Designing a minibinder against ribosomal protein S15

The target is 30S ribosomal protein S15 from Candidatus Naiadarchaeales: MVEKTKAKKKTKKAEPKEKKLSTQEVTETILDLARTGTPSVKIGHILKEEHGILNVKELTGKRITQILRENNLAPKLPADLNALIQKAASIRKHVATHKIDLEARYGLMLTESKIRSLAKYYKREKVLPVDWKYVAAERVA

The starting design is a 66-residue minibinder: DKSEEKKIAEELLERLGKVDPKLAEKFKELFKEIKANDDDDDDDDEDFEQLIEVLQMVLEKKEAQN

Predicted complex (target, then binder):
Amino acid sequence: MVEKTKAKKKTKKAEPKEKKLSTQEVTETILDLARTGTPSVKIGHILKEEHGILNVKELTGKRITQILRENNLAPKLPADLNALIQKAASIRKHVATHKIDLEARYGLMLTESKIRSLAKYYKREKVLPVDWKYVAAERVA
Amino acid sequence: DKSEEKKIAEELLERLGKVDPKLAEKFKELFKEIKANDDDDDDDDEDFEQLIEVLQMVLEKKEAQN
Repeated sequence: MVEKTKAKKKTKKAEPKEKKLSTQEVTETILDLARTGTPSVKIGHILKEEHGILNVKELTGKRITQILRENNLAPKLPADLNALIQKAASIRKHVATHKIDLEARYGLMLTESKIRSLAKYYKREKVLPVDWKYVAAERVA
Repeated sequence: DKSEEKKIAEELLERLGKVDPKLAEKFKELFKEIKANDDDDDDDDEDFEQLIEVLQMVLEKKEAQN
């Protein structure tokens, strides 16, 4: 007989209210999260939930994306392209187990078409290398 | 050949238009987008193959209902 861990402590809402992190500590936290591959949107959520920081720009004088760009940690891909790629990967994982879900398969093809169009635009703007190609992430070992 | 796959897709879209015109319009828009990205190398063949497969499945389902 296997029991699941049910020791459910209610979540605490009592967050630290002292001055959180200094500007430099916030910046370093952002850089560390970016080095692990965390998207800038998620970095903002993490700062809010774990450190109570609601407005990084007000505290640091710079947006998260500006901080990342200045430290050469900007995402390899623009945020909108990366979001589309992640959406396509999520749909592809679903389709792999639900091949008869034709609406999901349509959405996958549409999303991938948008990825290719946006990548073409970024190649013209020299944001992406000319030889960059979208590779579908269907296999995760 | 991409030209052969485009012809197959066009035929399937026409057949779908007889059974479900609204859905056919959705797939026509997708087909246009895939064609617009057709100026690259061979990875476009995979996109047309996927479209054809999905169209065949949609047609099988819709025609079986009739």

The site is a mostly helical stretch of the target, from about Lys99 to Lys120, where Leu102, Tyr106, Met109 and Leu110 offer nonpolar surface among charged and polar neighbors. The binder meets it with helices 2 and 3 and the acidic loop between them. Below, residues numbered up to 66 are the binder's and higher numbers are the target's. Nothing here has been assayed, and all structures and effects on binding are model predictions. Each variant is compared with its parent, the best design up to that point.

D39E/E46M/Q50N/E53L alters two salt-bridging residues: Asp39 pairs with target Lys120, and Glu53 with Arg105. Gln50 grazes Met109 and Glu112, and Glu46 has no stable partner. For this variant, predicted affinity declines, and no reliable pose emerges. Leucine cannot pair with Arg105, which is a plausible cause, though the substitutions are not tested separately.

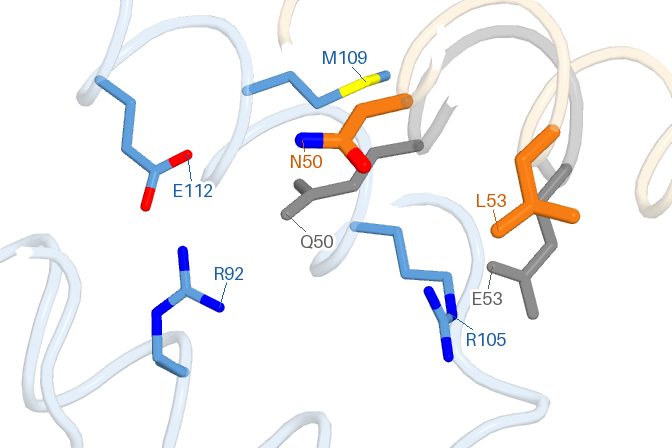
Q50N and E53L near target Arg105, Met109 and Glu112, with old side chains in gray, new ones in orange and target residues in blue. Throughout, dashed lines are the polar contacts of just the one model drawn; only those that persist from model to model count as bonds in the text.

In F27W/D39S/E46D/V54I, the outgoing Phe27 rests on target Tyr106 and Val54 on Arg105 and Met109, while Asp39 pairs with Lys120 and Glu46 is free. The change is predicted to be about neutral for binding. Trp27 and Ile54 keep the same partners, binder Met57 reaches Ile100, and Ser39 gives up the salt bridge, which suggests that bridge is dispensable.

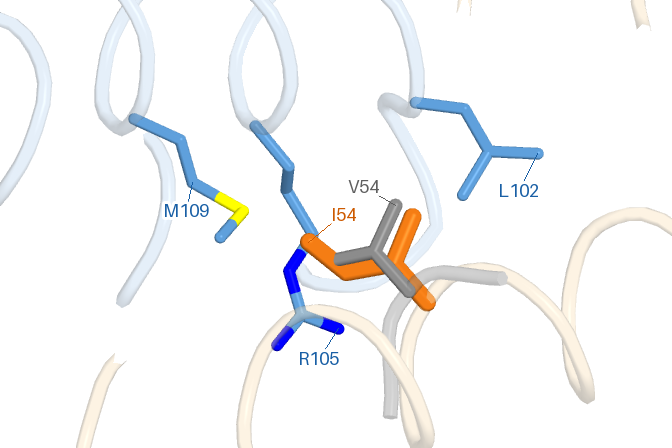
V54I beside target Leu102, Arg105 and Met109.

Next is I34V/A36M/D39G/Q50G. Ile34 brushes target Ser113, Ala36 has a backbone hydrogen bond to Lys120, Asp39 pairs with that lysine, and Gln50 lightly meets Met109 and Glu112. The variant is predicted to hurt binding badly, leaving the pose uncertain. Both glycines fall in helices, which their flexibility may destabilize.

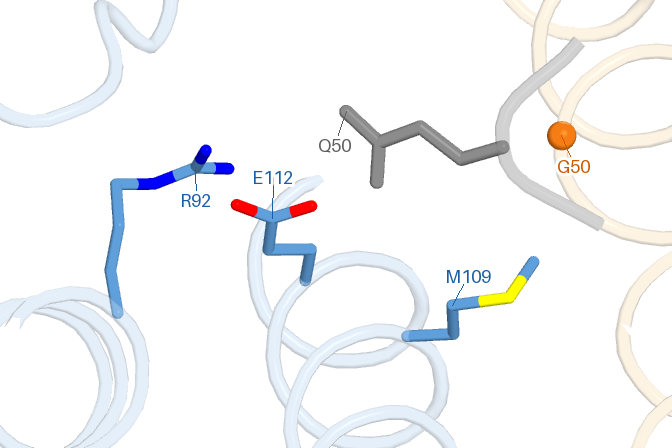
Q50G near target Arg92, Met109 and Glu112.

K26Y/F27Y/D41E/L51W replaces Lys26, which pairs with target Glu103 and meets Tyr106 through packing and a backbone hydrogen bond. Phe27 also touches Tyr106, Leu51 lies against Met109, and Asp41 grazes Lys133. Predicted affinity falls sharply, with no dependable pose. The lost positive charge and the bulk of tryptophan at 51 are both possible causes.

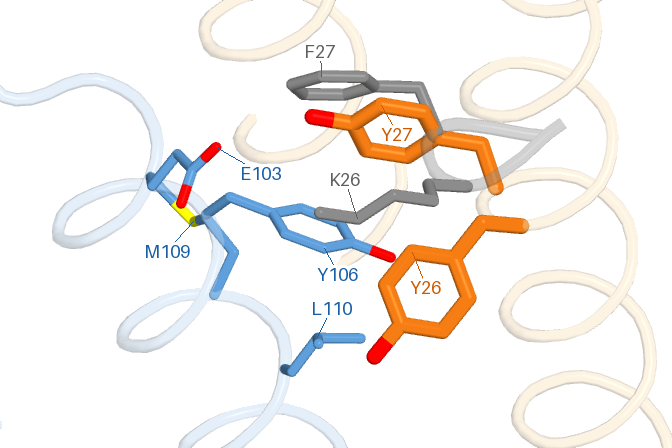
K26Y and F27Y beside target Glu103, Tyr106, Met109 and Leu110.

D39E/E46V/Q50N/L59I revisits Asp39, the partner of target Lys120, and Gln50, at the edge of Met109 and Glu112. Neither Glu46 nor Leu59 has a lasting contact. The change helps predicted binding, and this variant becomes the parent. Asn50 hydrogen-bonds to Arg105 and sits against Met109, so the shorter amide seems to fit here. Val46 just reaches Arg116 and Ile59 stays clear, while the salt bridges from positions 39 and 47 disappear. Because D39E and Q50N also occur in the first variant, its decline more likely traces to E53L or E46M.

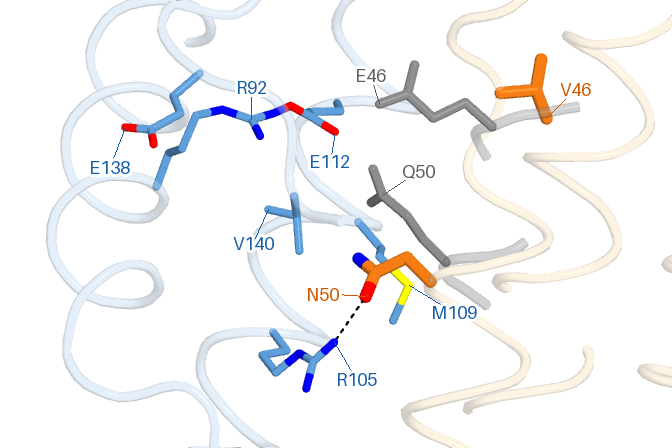
Q50N and E46V near target Arg105, Met109, Glu112 and Val140.

Consider E33M/D47M, which replaces two acids with only glancing contacts: Glu33 with target Leu110 and Ser113, and Asp47 with Arg116. It is predicted to help binding, and both substitutions are carried forward. Met33 covers Leu110, Ser113 and Lys114, and Met47 covers Met109, Glu112 and Ser113. Flexible nonpolar chains probably bury this surface better than carboxylates do, outweighing a lost hydrogen bond from binder Asn37 to Ser113.

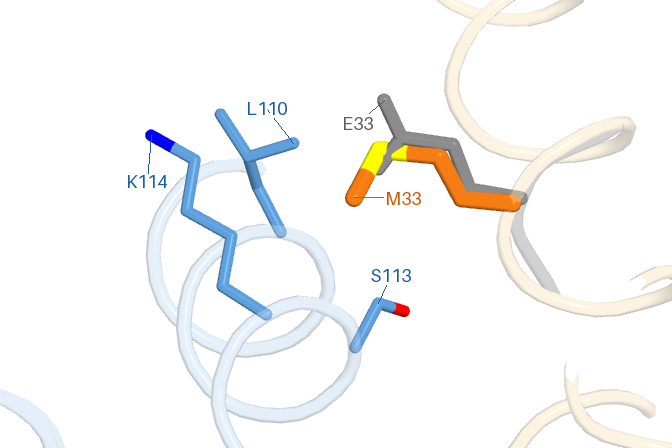
E33M beside target Leu110, Ser113 and Lys114.

In L30I/I34M/N37S/K61R, the original Leu30 nestles among target Tyr106, Met109 and Leu110. Asn37 hydrogen-bonds to Ser117 and the Ser113 backbone and leans on Arg116, while Ile34 skims Ser113 and Lys61 is free. Modelled affinity declines. Ile30 keeps its partners, Met34 reaches Met109, and Arg61 meets Leu102 and the Ile100 backbone. Ser37, however, seems too short to make asparagine's hydrogen bonds. Binder Met47 and Asn50 also slip off Met109, and Lys26 loses its hydrogen bond to Tyr106.

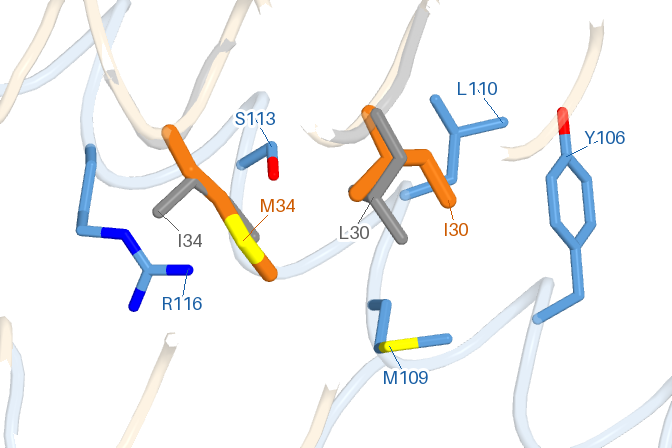
L30I and I34M near target Tyr106, Met109, Leu110 and Ser113, with the old binder laid onto the new pose.

F27L alone changes a ring that lies against target Tyr106. The substitution hurts predicted binding. Leu27 still touches the tyrosine, but neighboring Lys26 loses its backbone hydrogen bond to it. A flat aromatic side chain may support this contact better than a branched aliphatic one.

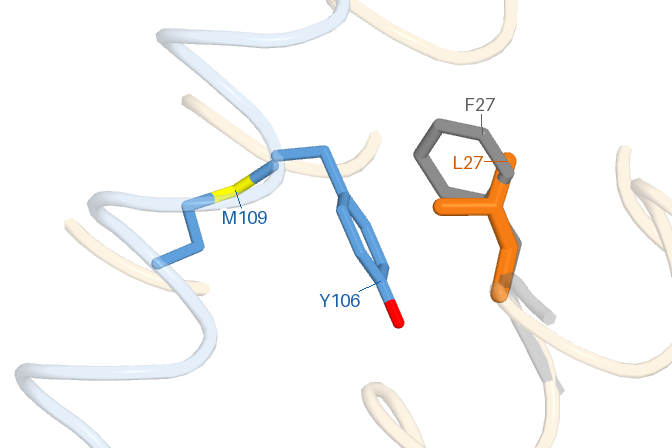
F27L beside target Tyr106 and Met109.

N37S/D40T/D41A/L51K involves Asn37, with its bonds to target Ser113 and Ser117, and Leu51, against Met109. In the loop, Asp40 pairs with Lys120 and Asp41 grazes Lys133. The model predicts much weaker binding and cannot place the binder with confidence. Besides shortening residue 37 and removing acids near target lysines, the variant puts a charge against Met109, which is probably costly.

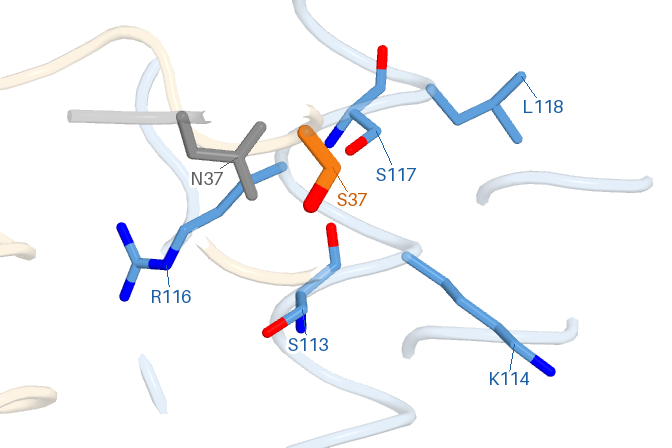
N37S near target Ser113, Arg116 and Ser117, with the variant laid onto the earlier design's pose.

K26R/L30I/D40F/V58I changes Lys26 at target Tyr106, Leu30 at Tyr106, Met109 and Leu110, Asp40 at Lys120, and Val58 at Leu102. For this variant, computed affinity drops steeply. Arg26 forms a salt bridge with Glu103 and both isoleucines keep the old contacts, but Phe40 finds no partner and binder Asn50 leaves Met109. The lost Lys120 pairing or the poorer helix propensity of isoleucine may contribute, though the contacts hardly explain so large a drop.

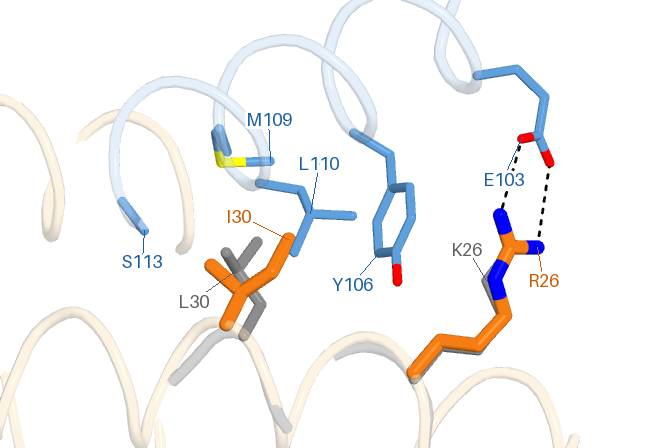
L30I and K26R beside target Glu103, Tyr106, Met109 and Leu110.

K26E/F27Y/M33F/L51I replaces Lys26 and Phe27 at target Tyr106, Met33 over Leu110, Ser113 and Lys114, and Leu51 at Met109. The change is predicted to hurt binding severely. Glu26 keeps only the backbone bond and brings a like charge toward Glu103, while Tyr27 stays on Tyr106. Ile51 and binder Met47 both lose Met109. Phe33 extends to Ser117 and may crowd Asn37, which loses its hold on Ser113 and Arg116. New peripheral contacts with Ile100 and Lys123 evidently do not compensate.

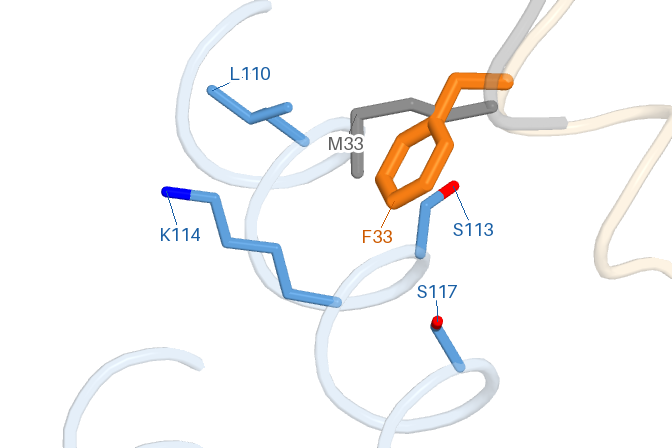
M33F beside target Leu110, Ser113, Lys114 and Ser117.

Take K26R/F27H/I34M/D41E next. Lys26 and Phe27 both contact target Tyr106, while Ile34 and Asp41 only skim Ser113 and Lys133. It is predicted to help binding and becomes the parent. Arg26 pairs with Glu103 while lying against Tyr106, and His27 keeps a ring there. Met34 remains marginal, Glu41 is free, binder Asp42 picks up Lys133, and Met47 leaves Met109. The salt bridge is an appealing explanation, but it also forms in K26R/L30I/D40F/V58I, so it is not sufficient alone.

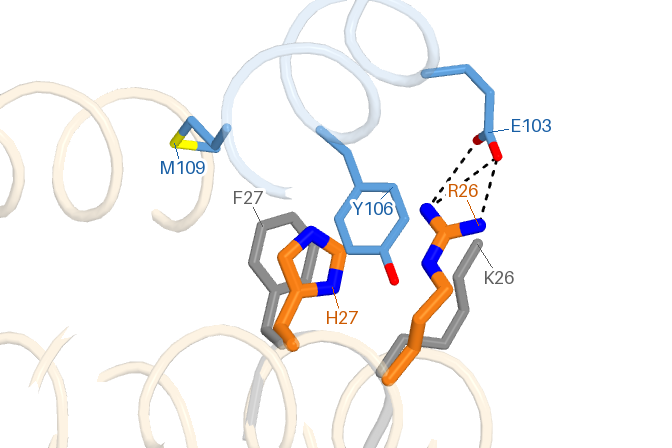
K26R and F27H beside target Glu103, Tyr106 and Met109.

R26Q/H27E/L30V/K61R changes Arg26, His27 and Leu30, which together surround target Tyr106, along with Lys61, which brushes Leu102. Predicted affinity declines heavily, and no convincing pose is found. Removing the charge that pairs with Glu103, the ring and part of the nonpolar bulk probably dismantles this patch.

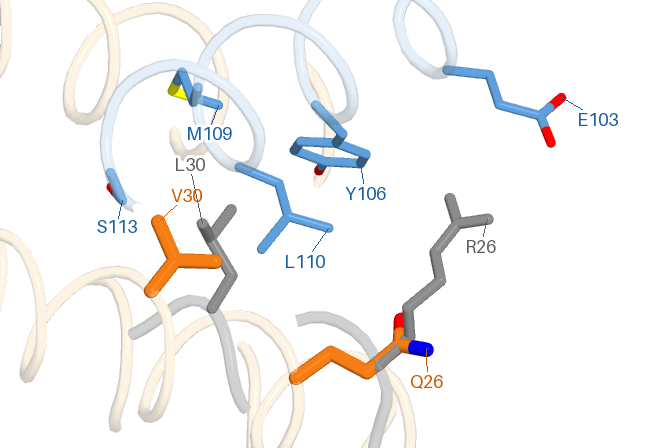
L30V and R26Q near target Glu103, Tyr106, Met109 and Leu110.

M33F/N37D alters neighbors one helical turn apart: Met33 on target Leu110, Ser113 and Lys114, and Asn37 at Ser113, Arg116 and Ser117. The change greatly hurts predicted binding, and the pose is unresolved. Aspartate cannot donate a hydrogen bond to a backbone carbonyl as asparagine can, and phenylalanine may again crowd the site. Either could be responsible.

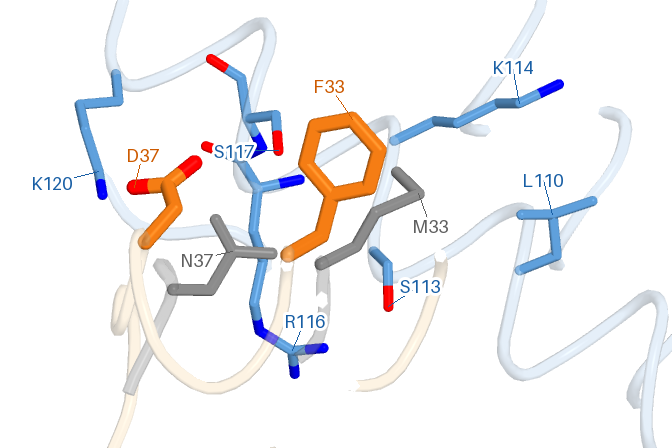
N37D and M33F near target Leu110, Ser113, Arg116 and Ser117, with the variant laid onto the earlier design's pose.

V54L lengthens a helix 3 side chain that touches target Arg105 and Met109. It leaves predicted binding essentially unchanged, so valine stays. Leu54 also reaches Leu102 and Tyr106, but the wider contact brings no clear benefit. As V54I hinted, this position seems to accept several aliphatic shapes.

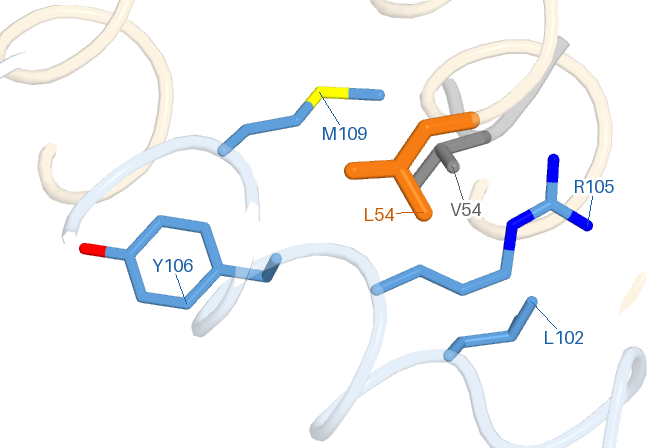
V54L among target Leu102, Arg105, Tyr106 and Met109.

V58W enlarges a residue whose partner is target Leu102. For this variant, predicted affinity improves, making it the parent. Trp58 spans Leu102 and Glu103, and binder Val54 now meets Leu102 as well. The broad indole probably covers surface that valine leaves exposed, outweighing the loss of the Ala36 bond to Lys120 and the Asp42 contact with Lys133.

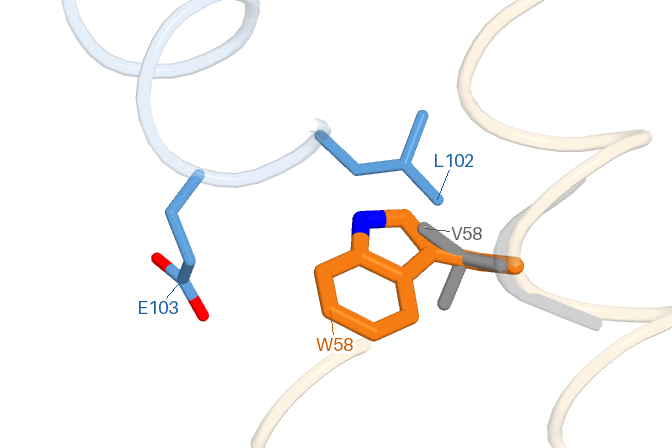
V58W beside target Leu102 and Glu103.

R26W replaces the arginine that pairs with target Glu103 and lies along Tyr106. The change is predicted to hurt binding drastically, with no trustworthy pose. As a lone substitution, it suggests that an aromatic ring cannot stand in for a long, positively charged chain here.

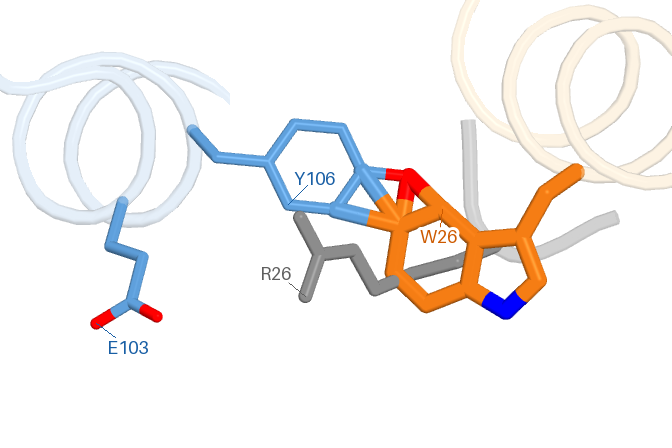
R26W near target Glu103 and Tyr106.

K32R concerns a helix 2 lysine with no persistent target contact. The model expects about the same binding, and the parent is retained. Arg32 also stays clear of the target, as might be expected of a conservative swap outside the interface, although binder Val54 loses touch with Leu102.

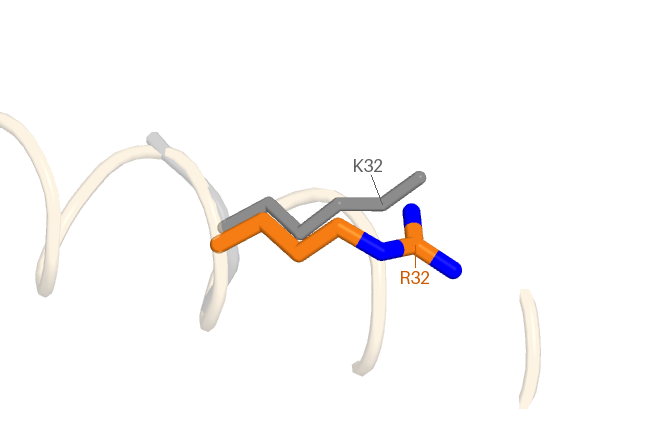
K32R, with no target residue close enough to be drawn.

D43Q changes a loop aspartate that has no regular partner on the target. Predicted affinity holds steady, and the substitution is not kept. Gln43 hydrogen-bonds to Arg116 and binder Glu41 pairs with Lys123, while Val54 leaves Leu102. Polar contacts from a probably mobile, solvent-exposed loop may add little.

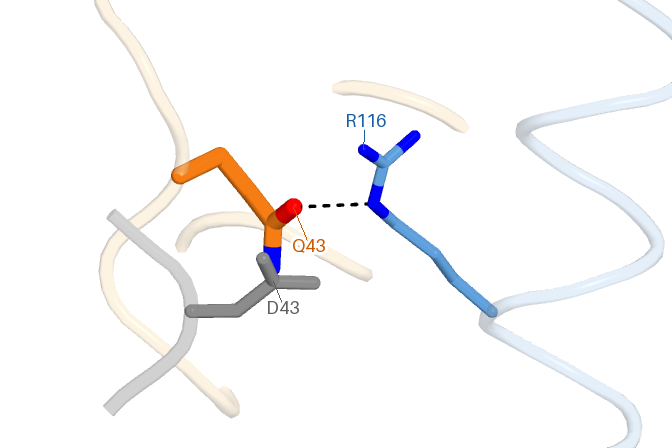
D43Q beside target Arg116.

The best design overall is the V58W variant, which carries K26R/F27H/E33M/I34M/D39E/D41E/E46V/D47M/Q50N/V58W/L59I relative to the start. It has a confidently modelled interface and is predicted to bind far better than the starting design: DKSEEKKIAEELLERLGKVDPKLAERHKELFKMMKANDEDEDDDDVMFENLIEVLQMWIEKKEAQN

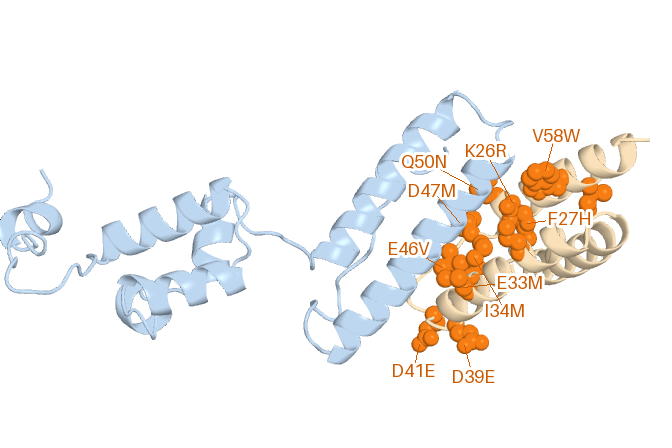
The whole final complex, with the target in pale blue, the binder in pale orange and side chains that differ from the start as orange spheres.

The predictions favor a binder that covers the target's Leu102, Tyr106, Met109 and Leu110 and meets the polar residues around them. On helix 2, that means arginine at 26 for Glu103 and Tyr106, a ring such as histidine or phenylalanine at 27, leucine at 30, methionine at 33, and asparagine at 37 for Ser113 and Ser117. On helix 3, they favor asparagine at 50 and glutamate at 53 for Arg105, leucine at 51 and an aliphatic residue at 54 for Met109, methionine at 57 for Ile100 and Leu102, and tryptophan at 58 over Leu102.

Tryptophan at 26 and leucine at 27 each weaken predicted binding on their own. The other cautions are less certain because they come from combined substitutions: avoid losing the positive charge at 26, β-branched residues at 30, phenylalanine at 33, serine or aspartate at 37, replacing Leu51 or Glu53, and glycine in the helices. Extra polar contacts from the acidic loop bring little predicted gain.